Designing an antibody Fv against E. coli YbcJ

A cysteine lodged in a loop of arginines and lysines was the most distinctive residue of this site on YbcJ, a putative RNA-binding protein from Escherichia coli. All structures and outcomes below were computed, and none was measured.

Target sequence: MATFSLGKHPHVELCDLLKLEGWSESGAQAKIAIAEGQVKVDGAVETRKRCKIVAGQTVSFAGHSVQVVA

Starting Fv: VH: EVQLVESGGGLVQPGGSLRLSCAASGFTFEEYAMNWVRQAPGKGLEWVGEIENYFSDSTTHYAESVKGRFTISRDDSKNSLYLQMNSLKTEDTAVYYCAREPEVRGPGSSEPRENVPWGQGTTVTVSS VL: DIVMTQTPLSLSVTPGQPASISCKSSQSLSPNGGNNYLNWVLQKPGQSPQRLIYEVSNRFSGVPDRFSGSGSGTDFTLKISRVEAEDVGVYYCMQDLLDYTFGQGTKLEIK

Structure prediction before any mutation:
């Protein structure tokens, strides 16, 4: 499974993760995708665009998936 | 404690320019999107624009009423948010507030969101 | 832009009585039929705005439980079960689906 490293930060916002992974072209597109229910966190649909994602969680969208790590 | 302090307001003529600042403390500034909201005398609140956090490359968004005239920027090393206002009009007269996006807790949390205060505002008057 | 329309624009209430404020959006704030991007903000006289409610019905930390929100889609309501003198101010609904739009505000006064 692909990983996303938080580096020095304790979390990443869900919309930012989609953009940083290149799964969306812009923050606006990421926010729309999340609001429309297209994104899952730990297997459950998450519609809160700025939801805090921490190490140990798995995010999936459009056939892509990453595990968030420290 | 979270604090936001706006400054840089003043009297300016139509067509002029002014730069507002918002000094932030008490949180990791680069991790949060920031907003400008204004309130004309005797009127309601109007969103001006947003600047995204470091992870979103500090991308900016603007209300149509200010697009092309106002520019939001941030200096994460100085914990500072800025609003550059150009081509000012009398309808830009308002108190300008800065506000931090509230933290959204992750899935499975039932805790209420922390209520982060807005700044006190800085007054911009655009008048001949 | 999403237009937010509040009614009434002014409300005068006897202390201890309930108050109700309506907010209607020009388009649905729930694109997936789940989360609704609707918030309530209060501005007390001479103060900066303060947040009250997010996602229709969730109170921010420190907000008294006499404040409650309801609604979905395009129709939303803020209720204050028993108005107190400290509740005086202007109440705004605000959508945050993509960008932000405020309603016109509802001024709450004590009789």
């Amino acid at each position: 499974m692909a990983t996303f490293s938080l580096g020095k930060h304790p979390h990443v916002e869900l919309c930012d993760l989609l953009k940083l992974e290149g799964w969306s072209e812009s923050g606006a597109q990421a926010k729309i995708a999340i609001a429309e229910g297209q994104v899952k966190v730990d297997g459950a649909v998450e519609t809160r665009k700025r939801c805090k994602i921490v190490a140990g969680q798995t995010v999936s969208f459009a056939g892509h998936s990453v595990q968030v790590v420290a | 404690e979270v604090q936001l302090v706006e400054s840089g307001g003043g009297l300016v003529q139509p067509g002029g320019s002014l730069r507002l600042s918002c000094a932030a403390s008490g949180f990791t500034f680069e991790e949060y999107a920031m907003n400008w909201v204004r309130q004309a005398p005797g009127k309601g609140l109007e969103w001006v624009g947003e600047i995204e956090n470091y992870f979103s490359d500090s991308t900016t968004h603007y209300a149509e009423s200010v697009k092309g005239r106002f520019t939001i920027s941030r200096d994460d090393s100085k914990n500072s948010l800025y609003l550059q206002m150009n081509s000012l009009k009398t309808e830009d007269t308002a108190v300008y507030y800065c506000a931090r996006e509230p933290e959204v807790r992750g899935p499975g949390s039932s805790e209420p969101r922390e209520n982060v205060p807005w700044g006190q505002g800085t007054t911009v008057t655009v008048s001949s | 832009d999403i237009v937010m329309t509040q009614t009434p624009l002014s409300l005068s209430v006897t202390p201890g009585q309930p108050a109700s404020i309506s907010c209607k959006s020009s388009q649905s704030l729930s694109p997936n039929g789940g989360n609704n991007y609707l918030n309530w903000v209060l501005q007390k006289p001479g103060q900066s705005p303060q947040r009250l409610i997010y996602e229709v019905s969730n109170r921010f930390s420190g907000v008294p439980d006499r404040f409650s929100g309801s609604g979905s889609g395009t129709d939303f309501t803020l209720k204050i079960s028993r108005v107190e003198a400290e509740d005086v101010g202007v109440y705004y609904c605000m959508q945050d689906l993509l960008d932000y739009t405020f309603g016109q505000g509802t001024k709450l006064e004590i009789k």

Binder residues are marked VH or VL and numbered sequentially along each chain, without an antibody numbering scheme. Unmarked residues belong to the target. Each variant was built on the baseline, the best design so far, and compared with it.

The first variant combined VH Asn53 to Arg and VH Phe55 to Lys in CDR-H2. Neither original residue had assignable contacts, because the starting Fv could not be placed reliably. The predicted outcome was no change in affinity. The more positive loop still found no convincing fit, and both edits were dropped.

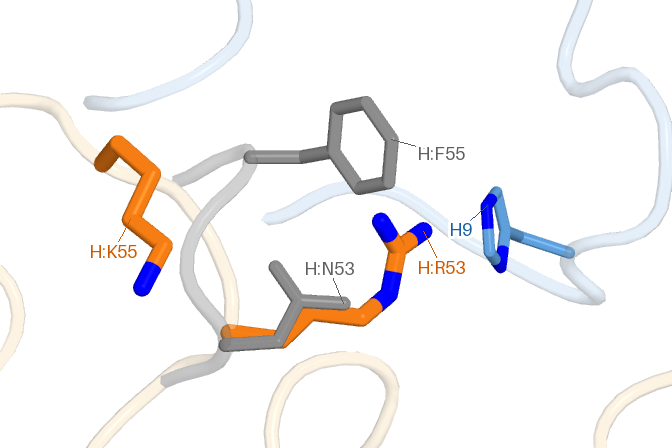
VH Asn53 to Arg and VH Phe55 to Lys near His9, with the old binder laid onto the new pose, old side chains gray, new ones orange and target residues blue. The close-ups each come from a single predicted structure, whose polar contacts are dashed; the text follows the consensus of the predictions, so the two can differ.

VH Asn53 to Lys was then tried alone, from the same uncertain start. Were it adopted, the target was expected to be held just as poorly. The docking remained unresolved, and the baseline stood.

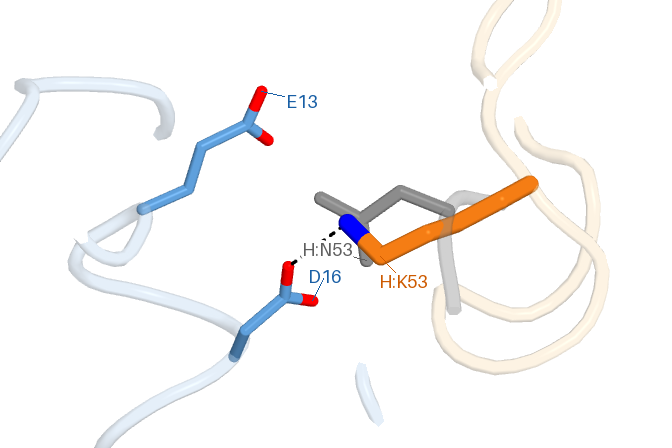
VH Asn53 to Lys, shown with Glu13 and Asp16.

Next came VH Phe55 to Trp, again with no earlier contacts to consult. The predicted call was enhanced binding, and the edit was kept. The Fv now had a defined position, with the indole lying against Phe4, Leu6, His9, Val12, Asp16 and Leu20 and hydrogen bonding to the His11 backbone. Tryptophan probably suited this largely nonpolar patch because it offered both a broad ring and an NH donor.

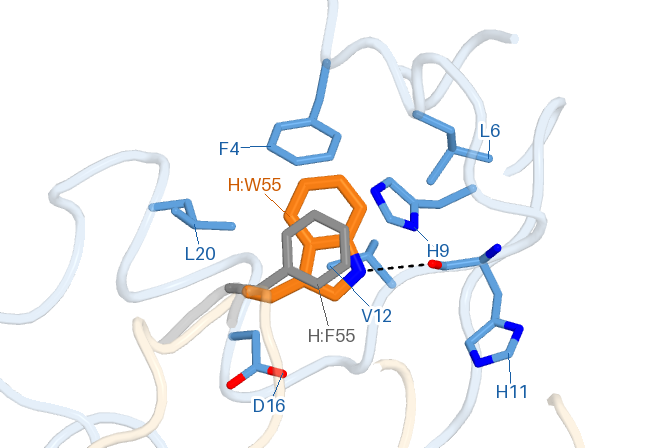
VH Phe55 to Trp among Phe4, Leu6, His9, His11, Val12, Asp16 and Leu20.

VH Glu103 to Asp shortened a CDR-H3 side chain that lay along Lys52 and formed a salt bridge with it. This was flagged as probably looser than the baseline in the prediction. No reliable binding mode survived, suggesting that the charge needed glutamate's reach.

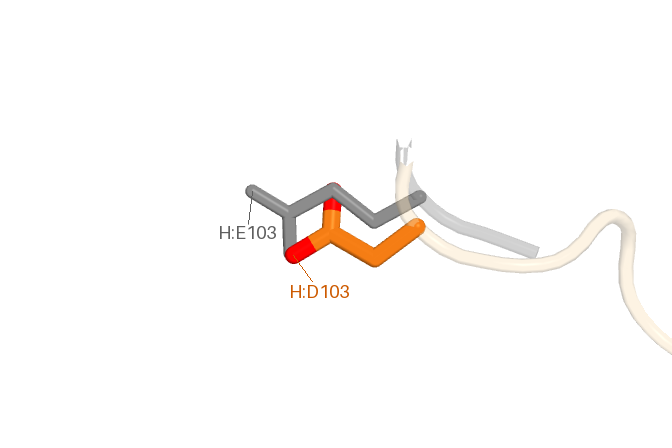
VH Glu103 to Asp, with the old binder laid onto the new pose and no target residue close enough to draw.

VL Asn58 to Lys changed a CDR-L2 residue with no persistent target contact. The predicted outcome was essentially unchanged affinity. The lysine did not engage the target either, which probably explained the indifference despite some shifted contacts elsewhere. It was not kept.

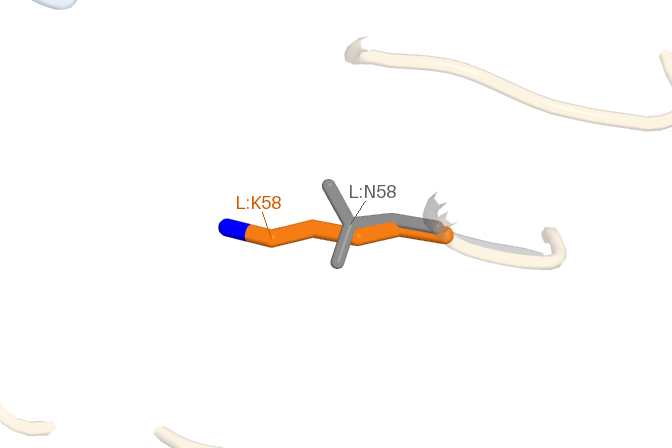
VL Asn58 to Lys, with no target residue near enough to show.

VH Ser56 to Asp replaced a CDR-H2 residue hydrogen bonded to Asp16. With this edit, the target was expected to be held about equally tightly. The aspartate formed a salt bridge with Lys19 but sat close to the negative Asp16, so attraction and repulsion may have balanced in this background. Serine stayed.

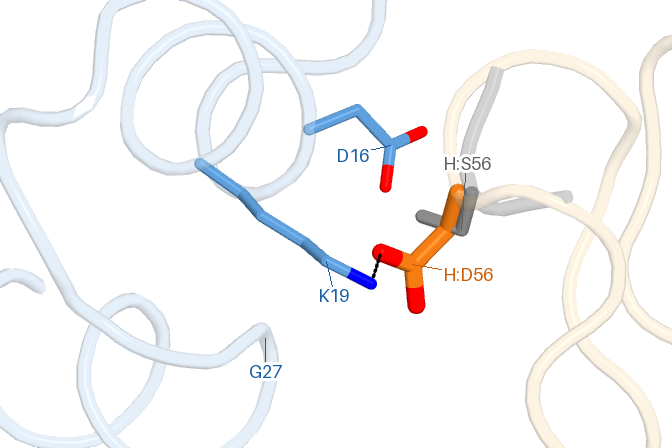
VH Ser56 to Asp beside Asp16, Lys19 and Gly27.

VH Arg105 to Gly removed a CDR-H3 side chain where the backbone had hydrogen bonded to Arg48. The predicted call was greatly enhanced binding, making this the baseline. Glycine took over from VH Val104 in a backbone-to-backbone hydrogen bond with Lys52. VH Pro107 also reached Gln57, VH Glu52 paired with Arg50, and VL Asn35 bonded to the Thr47 backbone. Glycine's flexibility probably let the loop settle, and shedding a positive charge beside this basic stretch may have helped.

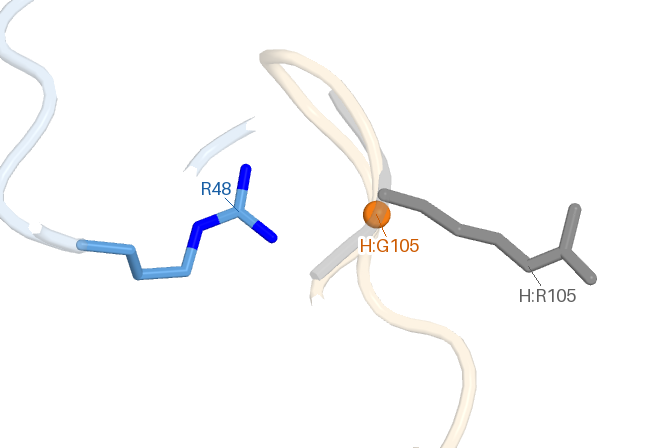
VH Arg105 to Gly beside Arg48.

VL Glu55 to Gln neutralized a CDR-L2 residue that only grazed Arg48. The prediction flagged it as probably far looser than the baseline. The Fv could no longer be docked with confidence. Since glutamine is nearly the same size, the likely loss was longer-range attraction to the basic loop.

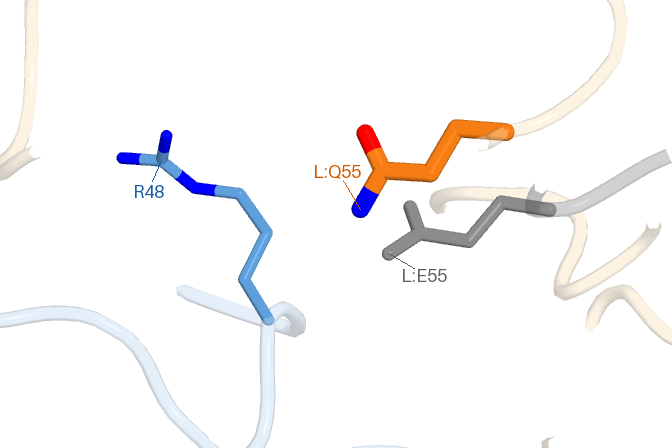
VL Glu55 to Gln near Arg48.

VH Tyr32 to Phe and VH Tyr54 to Phe came together. The former, in CDR-H1, had no lasting target contact, while the latter, in CDR-H2, rested on His9. The predicted outcome was a gain of affinity, and both were carried forward. The phenylalanines behaved as the tyrosines had, so the contacts did not explain the gain, and neither edit could be credited alone.

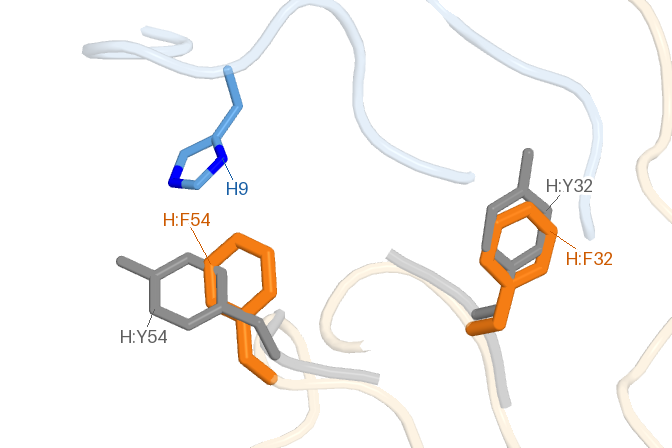
VH Tyr32 to Phe and VH Tyr54 to Phe, shown with His9.

VH Trp55 to Ser replaced the ring that covered the patch around Phe4 and Leu20 and bonded to the His11 backbone. Were it adopted, the target was expected to be held far more weakly. Serine touched only Asp16, and new polar contacts elsewhere apparently could not substitute for the buried nonpolar surface.

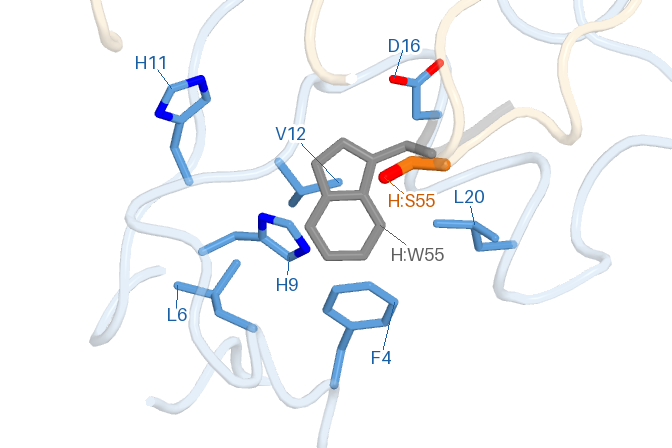
VH Trp55 to Ser among Phe4, Leu6, His9, His11, Val12, Asp16 and Leu20.

VH Gly108 to Tyr altered a CDR-H3 position that brushed Glu46 and Arg48. The predicted call was reduced binding. Tyrosine lay against Asp42 and hydrogen bonded to it, while VL Leu97 lost contact with Lys31. The ring may have cost more in loop freedom than its contacts returned.

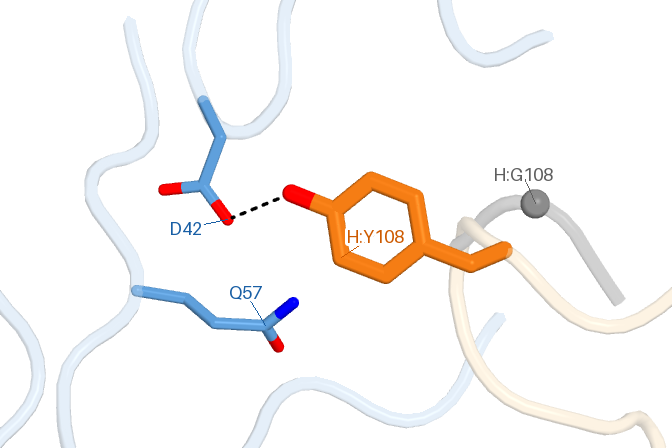
VH Gly108 to Tyr with Asp42 and Gln57.

VH Glu30 to Ser changed a CDR-H1 residue in marginal contact with His9. It was flagged as probably much looser than the baseline in the model. Serine found no stable partner, and distant CDR-L1 lost hydrogen bonds to Glu36 and Thr47 as its contacts rearranged. Local contacts explained little, though losing a negative charge may have mattered.

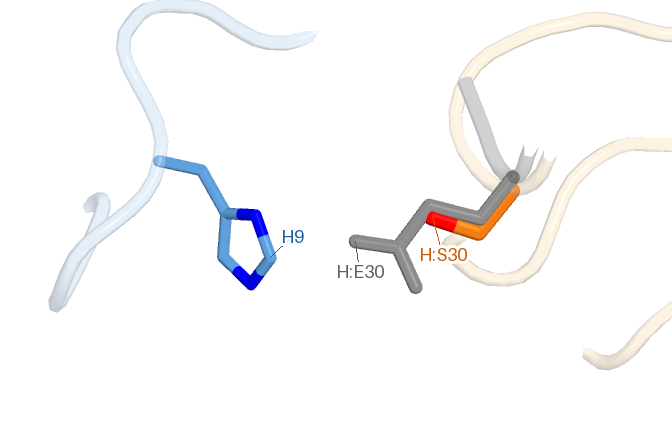
VH Glu30 to Ser near His9.

VH Gly105 to Tyr put a side chain on the residue paired with the Lys52 backbone. The predicted outcome was a loss of affinity. The tyrosine backbone bonded to Arg48, and the Lys52 bond returned to VH Val104, just as with arginine. That suggested bulk or backbone restriction mattered here even without a positive charge.

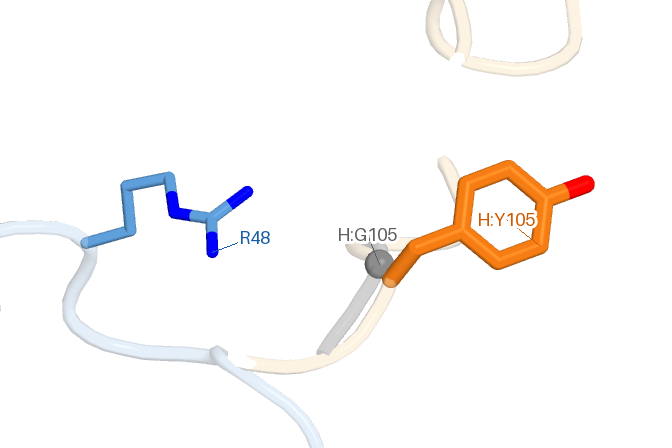
VH Gly105 to Tyr beside Arg48.

VH Phe54 to Pro and VH Trp55 to Phe jointly changed the ring resting on His9 and the indole covering the nonpolar patch. With both adopted, the target was expected to be held much more weakly. Proline lost His9, while phenylalanine retained the nonpolar contacts but gave up Asp16 and the His11 hydrogen bond. VH Glu52 also traded Lys31 and Arg50 for Lys19. A reshaped loop, the missing donor or both could have been responsible.

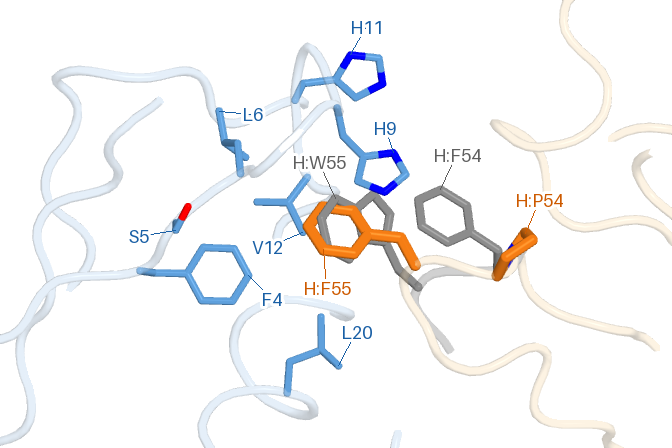
VH Phe54 to Pro and VH Trp55 to Phe with Phe4, Ser5, Leu6, His9, His11, Val12 and Leu20.

VL Tyr37 to Gln replaced a CDR-L1 residue that nestled against Ala35 and Lys49 and hydrogen bonded to the Thr47 and Lys49 backbones. The predicted call was sharply reduced binding. Glutamine only skimmed Thr47 and Lys49, and the CDR-L3 leucines lost Lys31. The rigid ring had probably supplied packing while positioning its hydroxyl, which a flexible amide could not reproduce.

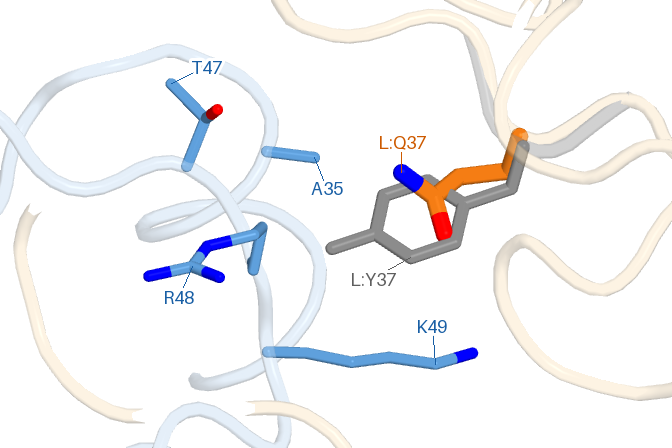
VL Tyr37 to Gln with Ala35, Thr47, Arg48 and Lys49.

VH Ser56 to Asp was tried again on the current baseline, where serine still bonded to Asp16. This time the prediction flagged it as probably far looser. Aspartate again paired with Lys19 and crowded Asp16, but VH Glu103 lost its packing against Lys52, and VL Asn35 lost bonds to Ala35 and Thr47. The newer interface may have been less able to accommodate the same repulsion.

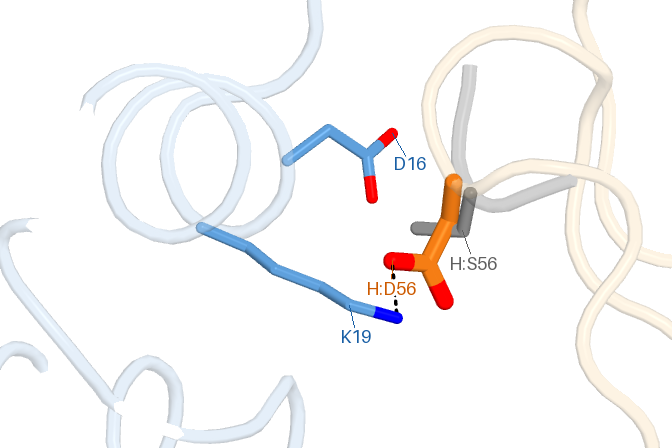
VH Ser56 to Asp beside Asp16 and Lys19.

VH Arg113 to Tyr changed a CDR-H3 residue that scarcely reached Arg48. The predicted outcome was a large loss of affinity. Tyrosine settled against Arg48, but VH Glu52 lost its salt bridges to Lys31 and Arg50, and VL Leu97 its backbone bond to Lys49. The new local contact may have tilted the Fv away from more valuable ones.

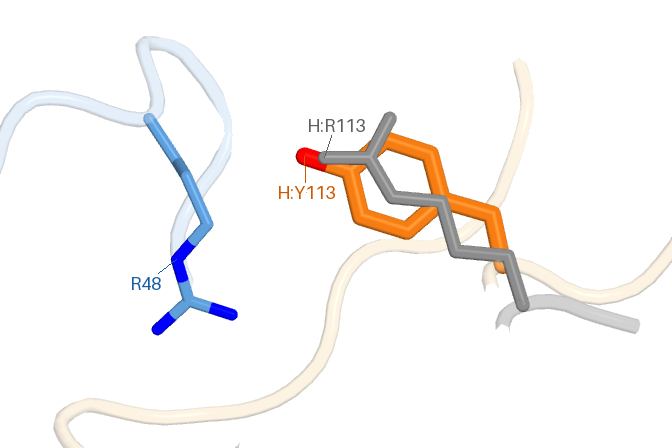
VH Arg113 to Tyr near Arg48.

VH Gly106 to Tyr enlarged a CDR-H3 residue whose backbone bonded to Arg48. Were it adopted, the target was expected to be held about as tightly. The bond survived and the ring lay against Lys52 and Val54, so there seemed to be room but little to gain. Glycine was retained.

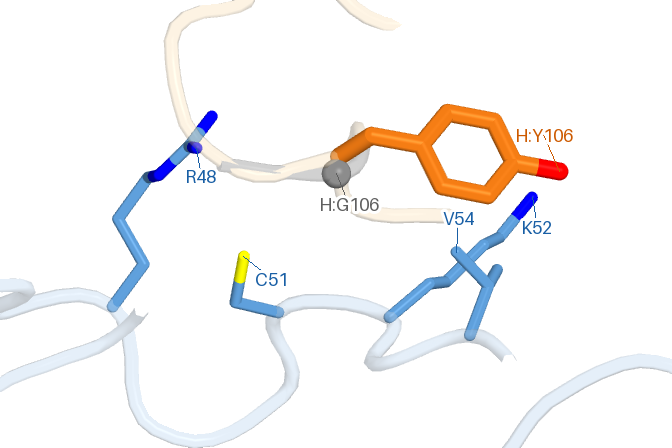
VH Gly106 to Tyr with Arg48, Cys51, Lys52 and Val54.

VH Glu30 to Tyr put an aromatic ring where glutamate had just grazed His9. The predicted call was greatly reduced binding. Tyrosine packed against His9 and hydrogen bonded to it, but VH Trp55 lost Leu6 and VL Asn32 lost its bond to Glu36. With serine and tyrosine both faring badly, the missing charge was a plausible common cause.

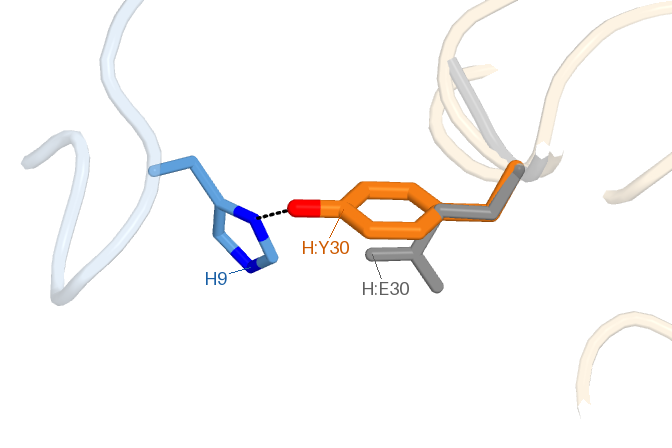
VH Glu30 to Tyr beside His9.

The best design overall carried VH Tyr32 to Phe, VH Tyr54 to Phe, VH Phe55 to Trp and VH Arg105 to Gly, with VL unchanged. It had a confidently modelled interface and was predicted to bind far better than the start.

Final Fv: VH: EVQLVESGGGLVQPGGSLRLSCAASGFTFEEFAMNWVRQAPGKGLEWVGEIENFWSDSTTHYAESVKGRFTISRDDSKNSLYLQMNSLKTEDTAVYYCAREPEVGGPGSSEPRENVPWGQGTTVTVSS VL: DIVMTQTPLSLSVTPGQPASISCKSSQSLSPNGGNNYLNWVLQKPGQSPQRLIYEVSNRFSGVPDRFSGSGSGTDFTLKISRVEAEDVGVYYCMQDLLDYTFGQGTKLEIK

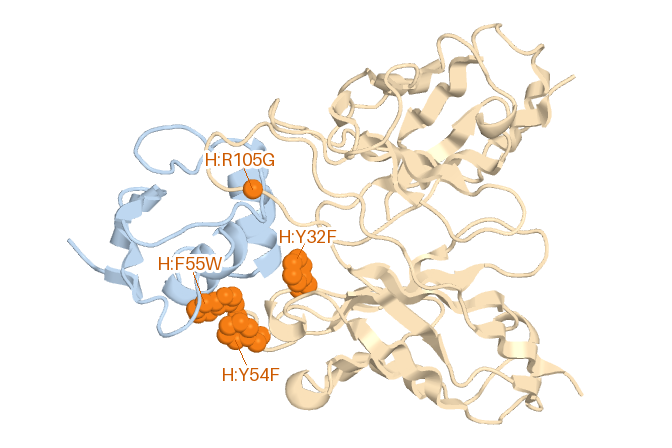
The final complex, with the target pale blue, the binder pale orange and side chains that differ from the start shown as orange spheres.

The predictions favored aromatic anchors that could also hydrogen bond to the target's backbone: VH Trp55 on the patch around Phe4, Val12 and Leu20, and VL Tyr37 against Ala35 and Lys49. Around them, VH Phe54 rested on His9, VL Asn32 and VL Asn35 bonded to Glu36 and Thr47, and VL Leu97 and VL Leu98 covered the helix from Ala28 to Ala35.

For the basic loop, they favored glutamates, with VH Glu50, VH Glu52 and VH Glu101 at Arg50 and VH Glu103 at Lys52. They also favored the flexible VH Gly105, which paired with the Lys52 backbone while VH Val104 and VH Pro107 lay against Cys51. VH Glu30, VH Gly108, VH Arg113 and VL Glu55 were best retained despite their faint contacts. The changes to avoid, as modelled, were shrinking the anchors, shortening VH Glu103, neutralizing the peripheral acids, placing an acid beside Asp16, and adding bulk at VH positions 105 or 108.